Student: How can a binder grip a site where a few greasy side chains lie among many polar and charged ones? The target is a DUF3168 domain-containing protein from Eubacteriales.

Its sequence is: MADNQWVYDLETNIFSNVATIAKPKLKKKYKSMNFDTAFTTVEKNLDKDPVFPTIYIHEMPGLERGADLEGTSVNAVQETIQVDVITNTKQSDAKGIMAILSDAFKQMRFQITAMPEFKNDSEKKFRSVARFRRIIGANDRLM

The starting minibinder, of 64 residues, is: DEKIRLHAEFYKDYLPRYQARLAAAQGRPVPPRPMTKAEALEYLRRHASQNFSEDVIRRIVRLM

Folding the sequences together gives this model.
């Protein structure tokens, strides 16, 4: 039986690397913000449980790229990660946090596939959204 | 180095909370508990080999 567990581990492993690379830089640049509780892979209702900043990192549906000769193991995937940065301060903070996160994804050889955009759900939330893509093989290192 | 220490901090803090959330979502709520070093070693070997070599895994677990 093929072992495709590595595909299901990608989100957590990418999340770990991005948080580890970015958190020290974020703490230095945005000293008034709390980044120890900012990172999540789980969508939150920020109206009920406000956490600012929030850095929401999650997989988009992936596309398989290649299989072994039997067609049962996954050899590669096109991994797409969406990142949402939400602050309660100002839009330039959301953009600046995203810039630091983008550098972390670049170190992991991801390419940005959509320009950062922002949406305000209310006057008190400032949001920046970006998507990052990389073709990752089963035997590739993520860094 | 600093990256090893930061990864150890991540796995020491985040994974127990995430595992507890998954259990609660499956109708089996349990409080989060710290992972033992043996549990962390097994987890990282099984699930984090694309991030870390065996040597790096052992160094991370040592700091947990």

Tutor: It has to cover nonpolar surface while finding partners for the polar groups it buries. Here the binder's first helix lies against target Phe15, Ser16, Thr20 and Pro24, while its His47, Gln50 and Asn51 add hydrogen bonds. All structures and outcomes here are computed, so experiments might show something different.

Student: Do serine in place of His47 and aspartate in place of Phe52 improve recognition?

Tutor: No, predicted recognition worsens greatly. His47 rests against target Gln5 and hydrogen-bonds to Asp9, whereas Phe52 only grazes target Arg141. The variant cannot be placed reliably. Serine may be too short, but the two mutations cannot be separated.

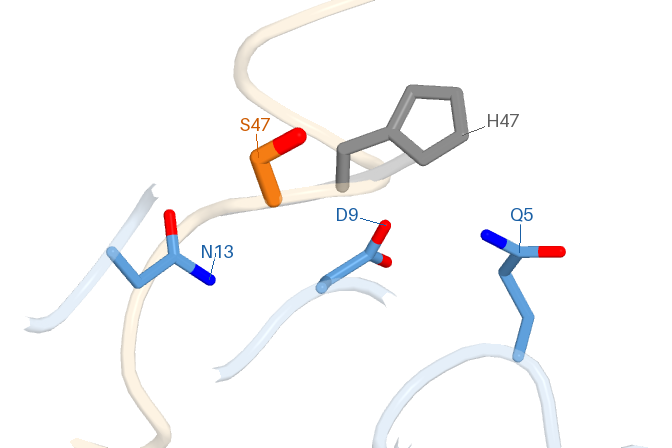
Serine (orange) in place of His47 (gray), overlaid on the earlier pose, with target Gln5, Asp9 and Asn13 in blue. Here and below, any dashes link polar atoms that lie close in one sampled model; the discussion ignores those that don't recur across predictions.

Student: Is binding impaired by phenylalanine in place of His7?

Tutor: Not at all; predicted binding is greatly enhanced. The hydrogen bond to target Thr20 goes, but the new ring lies against both Thr20 and Asn17, suggesting that broader packing is worth more here. This becomes the working design.

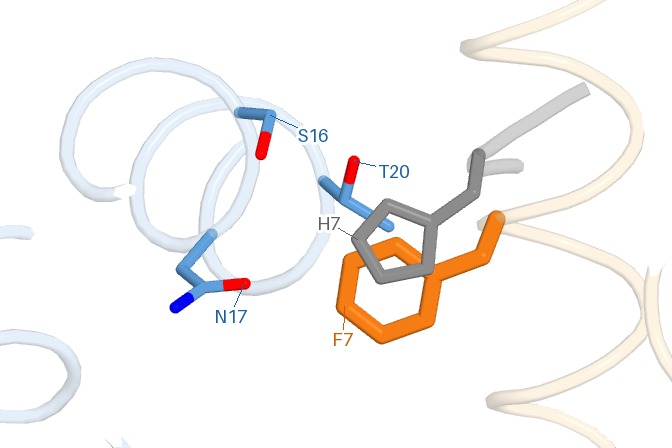
Phenylalanine in place of His7, with target Ser16, Asn17 and Thr20.

Student: Is binding gained or reduced with glutamate in place of Arg21?

Tutor: Reduced, in the prediction. Arginine brushes target Asp36, Thr37 and Phe39, while glutamate finds no lasting partner. A weak attraction to Asp36 may be lost.

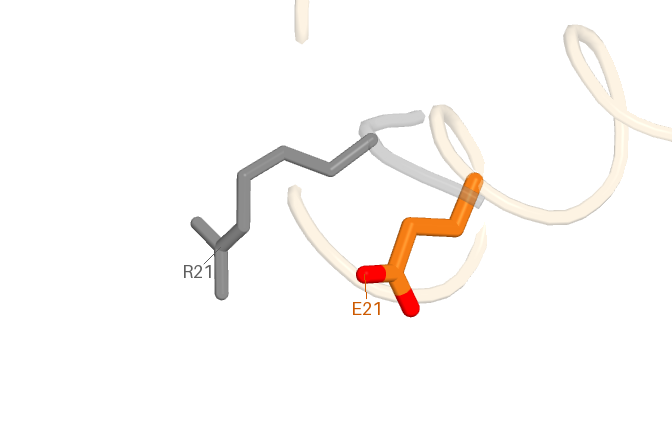
Glutamate in place of Arg21, with no target residue near enough to draw.

Student: Choose a label for arginine in place of Tyr14: beneficial, detrimental or neutral.

Tutor: Strongly detrimental, as modelled. Tyrosine sits against target Phe15, Lys23 and Asp36, and with arginine no dependable arrangement emerges. A positive charge probably sits poorly between a hydrophobic ring and a lysine.

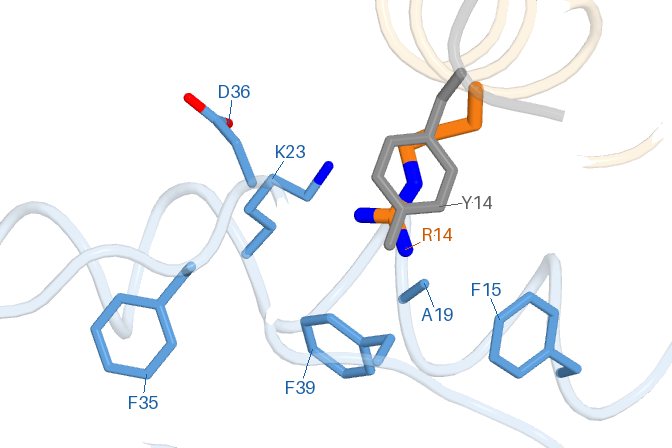
Arginine in place of Tyr14, overlaid on the earlier pose, with target Phe15, Lys23 and Asp36.

Student: How do proline in place of Leu22 and isoleucine in place of Ala48 look?

Tutor: Poor; computed binding deteriorates sharply. Leu22 touches target Val42 and Ala48 skims target Asn13, but the variant's contacts are uncertain. Proline could disrupt the first helix, or isoleucine could crowd the binder's loop.

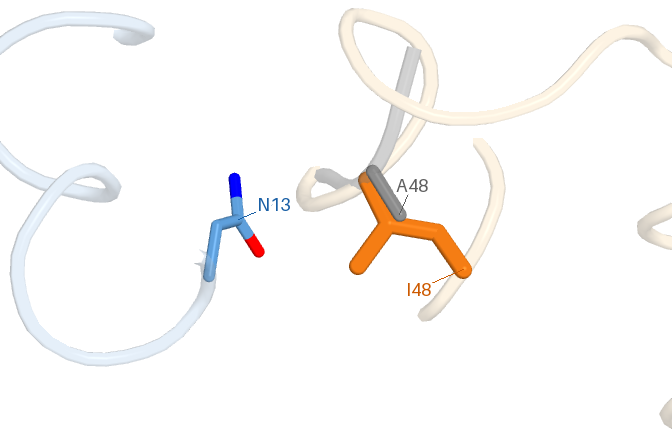
Isoleucine in place of Ala48, with target Asn13.

Student: How does a design with tyrosine in place of Phe10 and glutamate in place of Ala48 fare?

Tutor: It is predicted to fare much worse than the working design. Phe10 nestles against target Phe15 and Ser16, with Ala48 near target Asn13. Both mutations add polar groups that could be costly to bury, though no trustworthy placement confirms this.

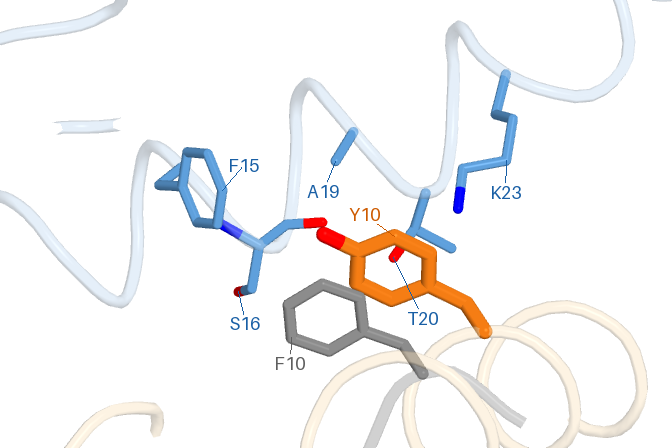
Tyrosine in place of Phe10, overlaid on the earlier pose, with target Phe15, Ser16 and Ala19.

Student: Do tryptophan in place of Tyr14 and asparagine in place of Phe52 improve recognition?

Tutor: No, modelled recognition falls steeply, and the binder's position is unresolved. Tryptophan may be too bulky beside target Phe15 and Lys23. Alternatively, Phe52, despite scarcely meeting the target, may support the binder's fold.

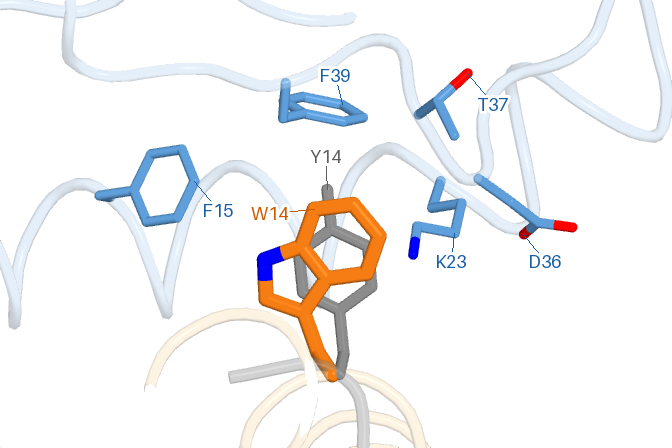
Tryptophan in place of Tyr14, overlaid on the earlier pose, with target Phe15, Lys23 and Phe39.

Student: Is binding impaired by serine in place of Leu6 and tyrosine in place of Phe52?

Tutor: Yes, severely in the prediction, with no convincing complex. Serine would hardly reproduce leucine's nonpolar contact with target Pro24, but the added hydroxyl near target Arg141 could also contribute.

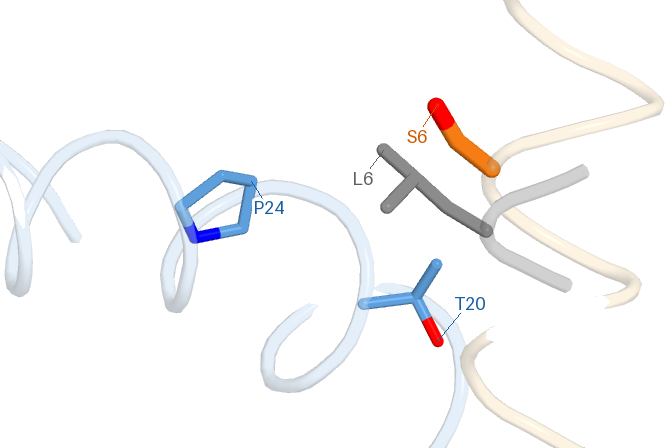
Serine in place of Leu6, overlaid on the earlier pose, with target Thr20 and Pro24.

Student: Is binding gained or reduced with methionine in place of Tyr14?

Tutor: Predicted binding is reduced. The side chain trades target Phe15, Lys23 and Asp36 for Ala19 and Phe39. Binder Arg21 also ends up near target Lys44, where the like charges may repel.

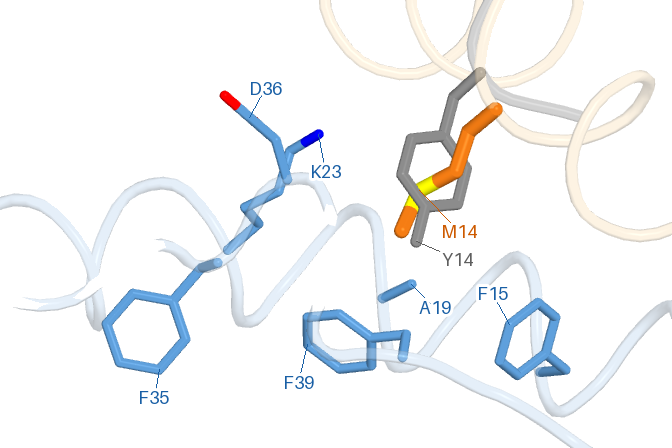
Methionine in place of Tyr14, with target Phe15, Ala19, Lys23 and Phe39.

Student: Which label fits methionine in place of Tyr14 together with glutamate in place of Arg21?

Tutor: Beneficial, as computed, although each alone is detrimental. Met14 contacts target Phe15, Ala19 and Phe39. Glu21 now hydrogen-bonds to target Thr40, touches Val42 and forms a salt bridge with Lys44. Methionine seems to bring position 21 near that lysine, where glutamate turns repulsion into attraction. Both join the working design.

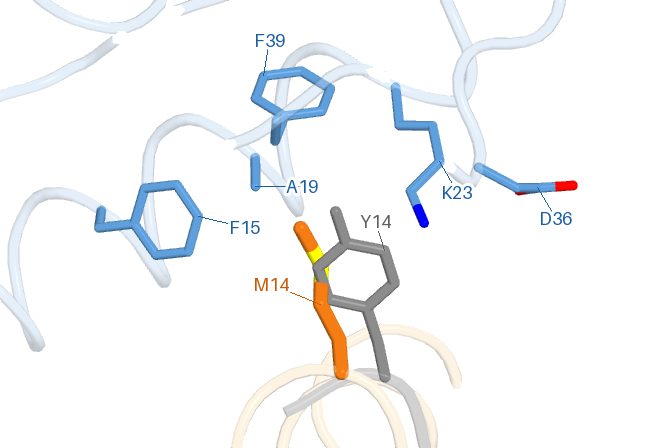
Methionine in place of Tyr14 in the paired design, with target Phe15, Ala19 and Phe39.

Student: How do lysine in place of Leu22 and alanine in place of Ser49 look?

Tutor: Promising: predicted binding improves. Position 22 exchanges packing against target Val42 for a salt bridge with Glu11, while position 49 still only grazes target Arg141. The bridge is a plausible reason, but neither mutation is isolated. Both are carried forward.

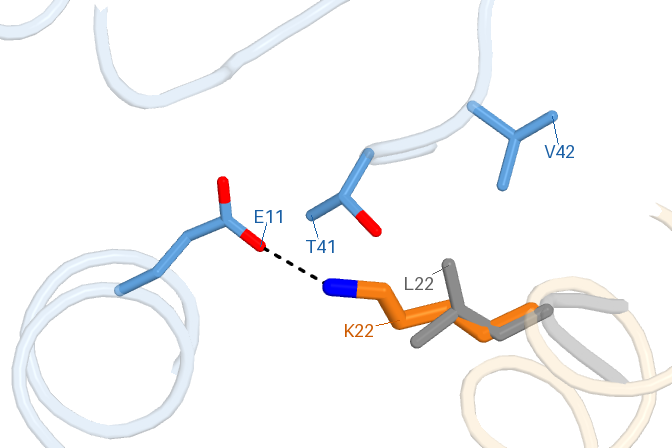
Lysine in place of Leu22, with target Glu11, Thr41 and Val42.

Student: How does the design fare with histidine in place of both Tyr11 and Ser53?

Tutor: Worse, by prediction. Position 11 loses its hydrogen bond to target Ser16, and binder Phe7 leaves target Asn17. New hydrogen bonds, including one from His53 to target Arg141, apparently fail to compensate.

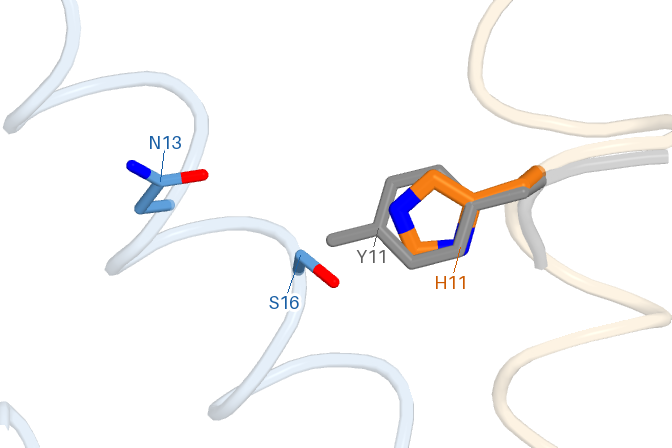
Histidine in place of Tyr11, with target Asn13 and Ser16.

Student: Does methionine in place of Ala48 improve recognition?

Tutor: No, computed recognition worsens greatly. Alanine hardly reaches target Asn13, whereas methionine presses against Thr12 and Asn13, and binder Asn51 gains a hydrogen bond. These contacts don't explain the loss; crowding is one possibility.

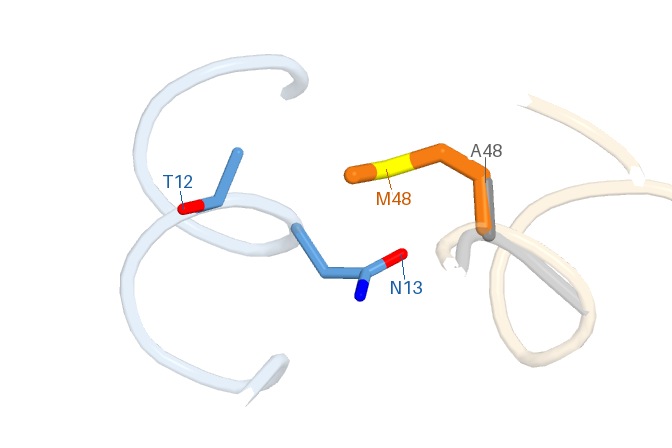
Methionine in place of Ala48, with target Thr12 and Asn13.

Student: Is binding impaired by glutamate in place of Ala49 and serine in place of Asn51?

Tutor: Yes, modelled binding is impaired. Serine keeps the hydrogen bond to target Asn17 but loses the packing against Asn13 and the bond to its backbone. Glu49 gains a backbone hydrogen bond with target Arg141. Serine's shorter reach may be the cost, though glutamate could share the blame.

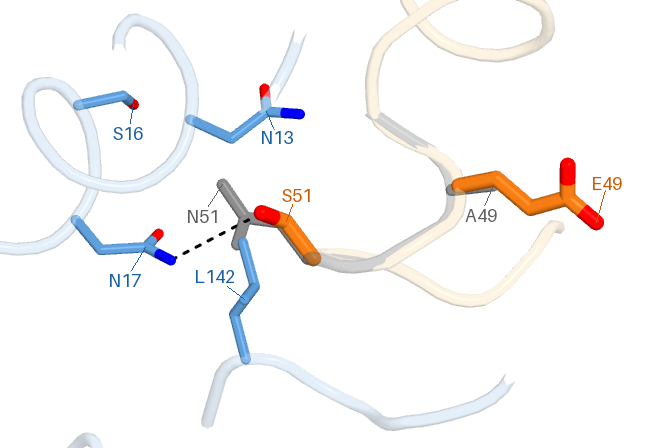
Serine in place of Asn51 and glutamate in place of Ala49, with target Asn13, Asn17 and Leu142.

Student: Is binding gained or reduced with tyrosine in place of Phe10 and leucine in place of Ala25?

Tutor: Reduced, as predicted. Position 10 keeps target Ser16 but loses Phe15 and Ala19, and binder Met14 leaves target Ala19 and Phe39. Position 25 touches target Val42 either way. The hydroxyl may unsettle the nonpolar cluster, or leucine may shift the helix.

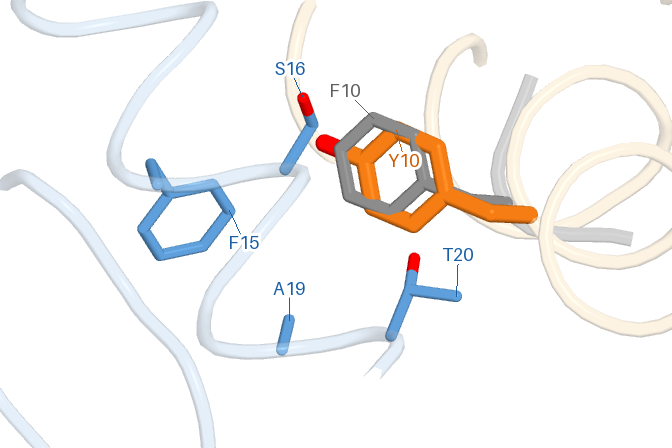
Tyrosine in place of Phe10, with target Phe15, Ser16, Ala19 and Thr20.

Student: Which label suits phenylalanine in place of Tyr18 with lysine in place of Arg46?

Tutor: Strongly detrimental, in the prediction. Position 18 still touches target Thr12 but loses its hydrogen bond there and its packing against Phe15 and Thr41. Position 46 gives up a salt bridge with target Asp3 and contact with Gln5, merely brushing Asp9. Binder Tyr11 also loses its hydrogen bond, and Met14 some packing, so either mutation may disturb the wider interface.

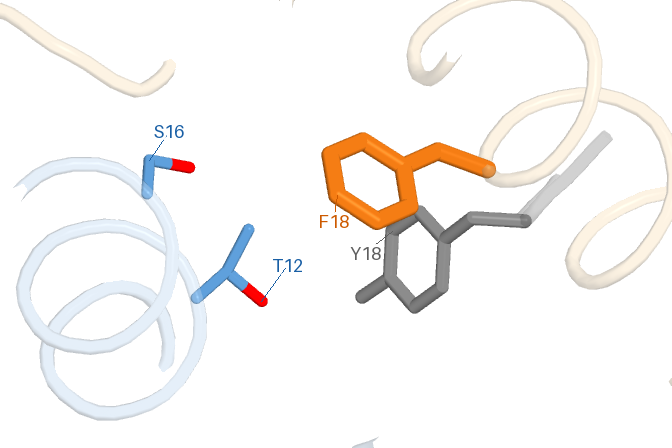
Phenylalanine in place of Tyr18, with target Thr12 and Ser16.

Student: Which design is best overall?

Tutor: The one carrying Phe7, Met14, Glu21, Lys22 and Ala49, predicted to bind far better than the start, with a confidently modelled interface.

Its sequence is: DEKIRLFAEFYKDMLPRYQAEKAAAQGRPVPPRPMTKAEALEYLRRHAAQNFSEDVIRRIVRLM

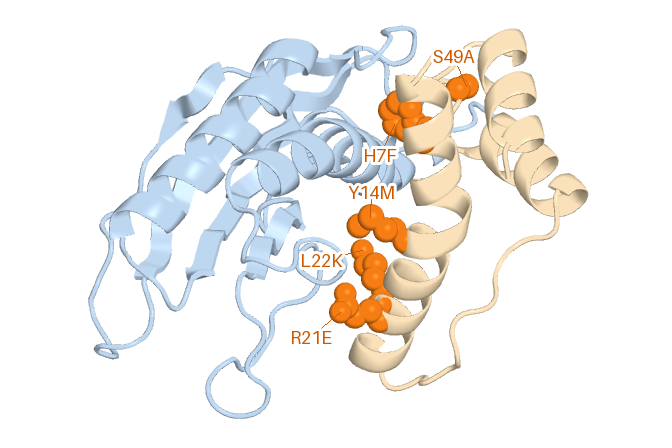
The final complex, with the target pale blue, the binder pale orange and the changed side chains as orange spheres.

Student: So what does this target want from a binder?

Tutor: The predictions favor nonpolar side chains along the first helix: Phe7 against target Asn17 and Thr20, and Phe10 and Met14 over the patch formed by target Phe15, Ala19 and Phe39. Beside these, they favor tyrosine hydroxyls at 11 and 18 for target Ser16 and Thr12, and complementary charges at 21, 22 and 46 for target Lys44, Glu11 and Asp3. Met14 and Glu21 help only as a pair.

Binder His47 and Asn51 supply hydrogen bonds to target Asp9, Asn13 and Asn17, while binder Gln50, never varied, holds the backbone near the target's C-terminus.

The predictions disfavor arginine at 14 and extra bulk at 48. Less certainly, because these mutations come in pairs, they also disfavor proline in the first helix, tyrosine at 10, tryptophan at 14, replacing Phe52, and shortening Leu6 or the hydrogen-bonding side chains.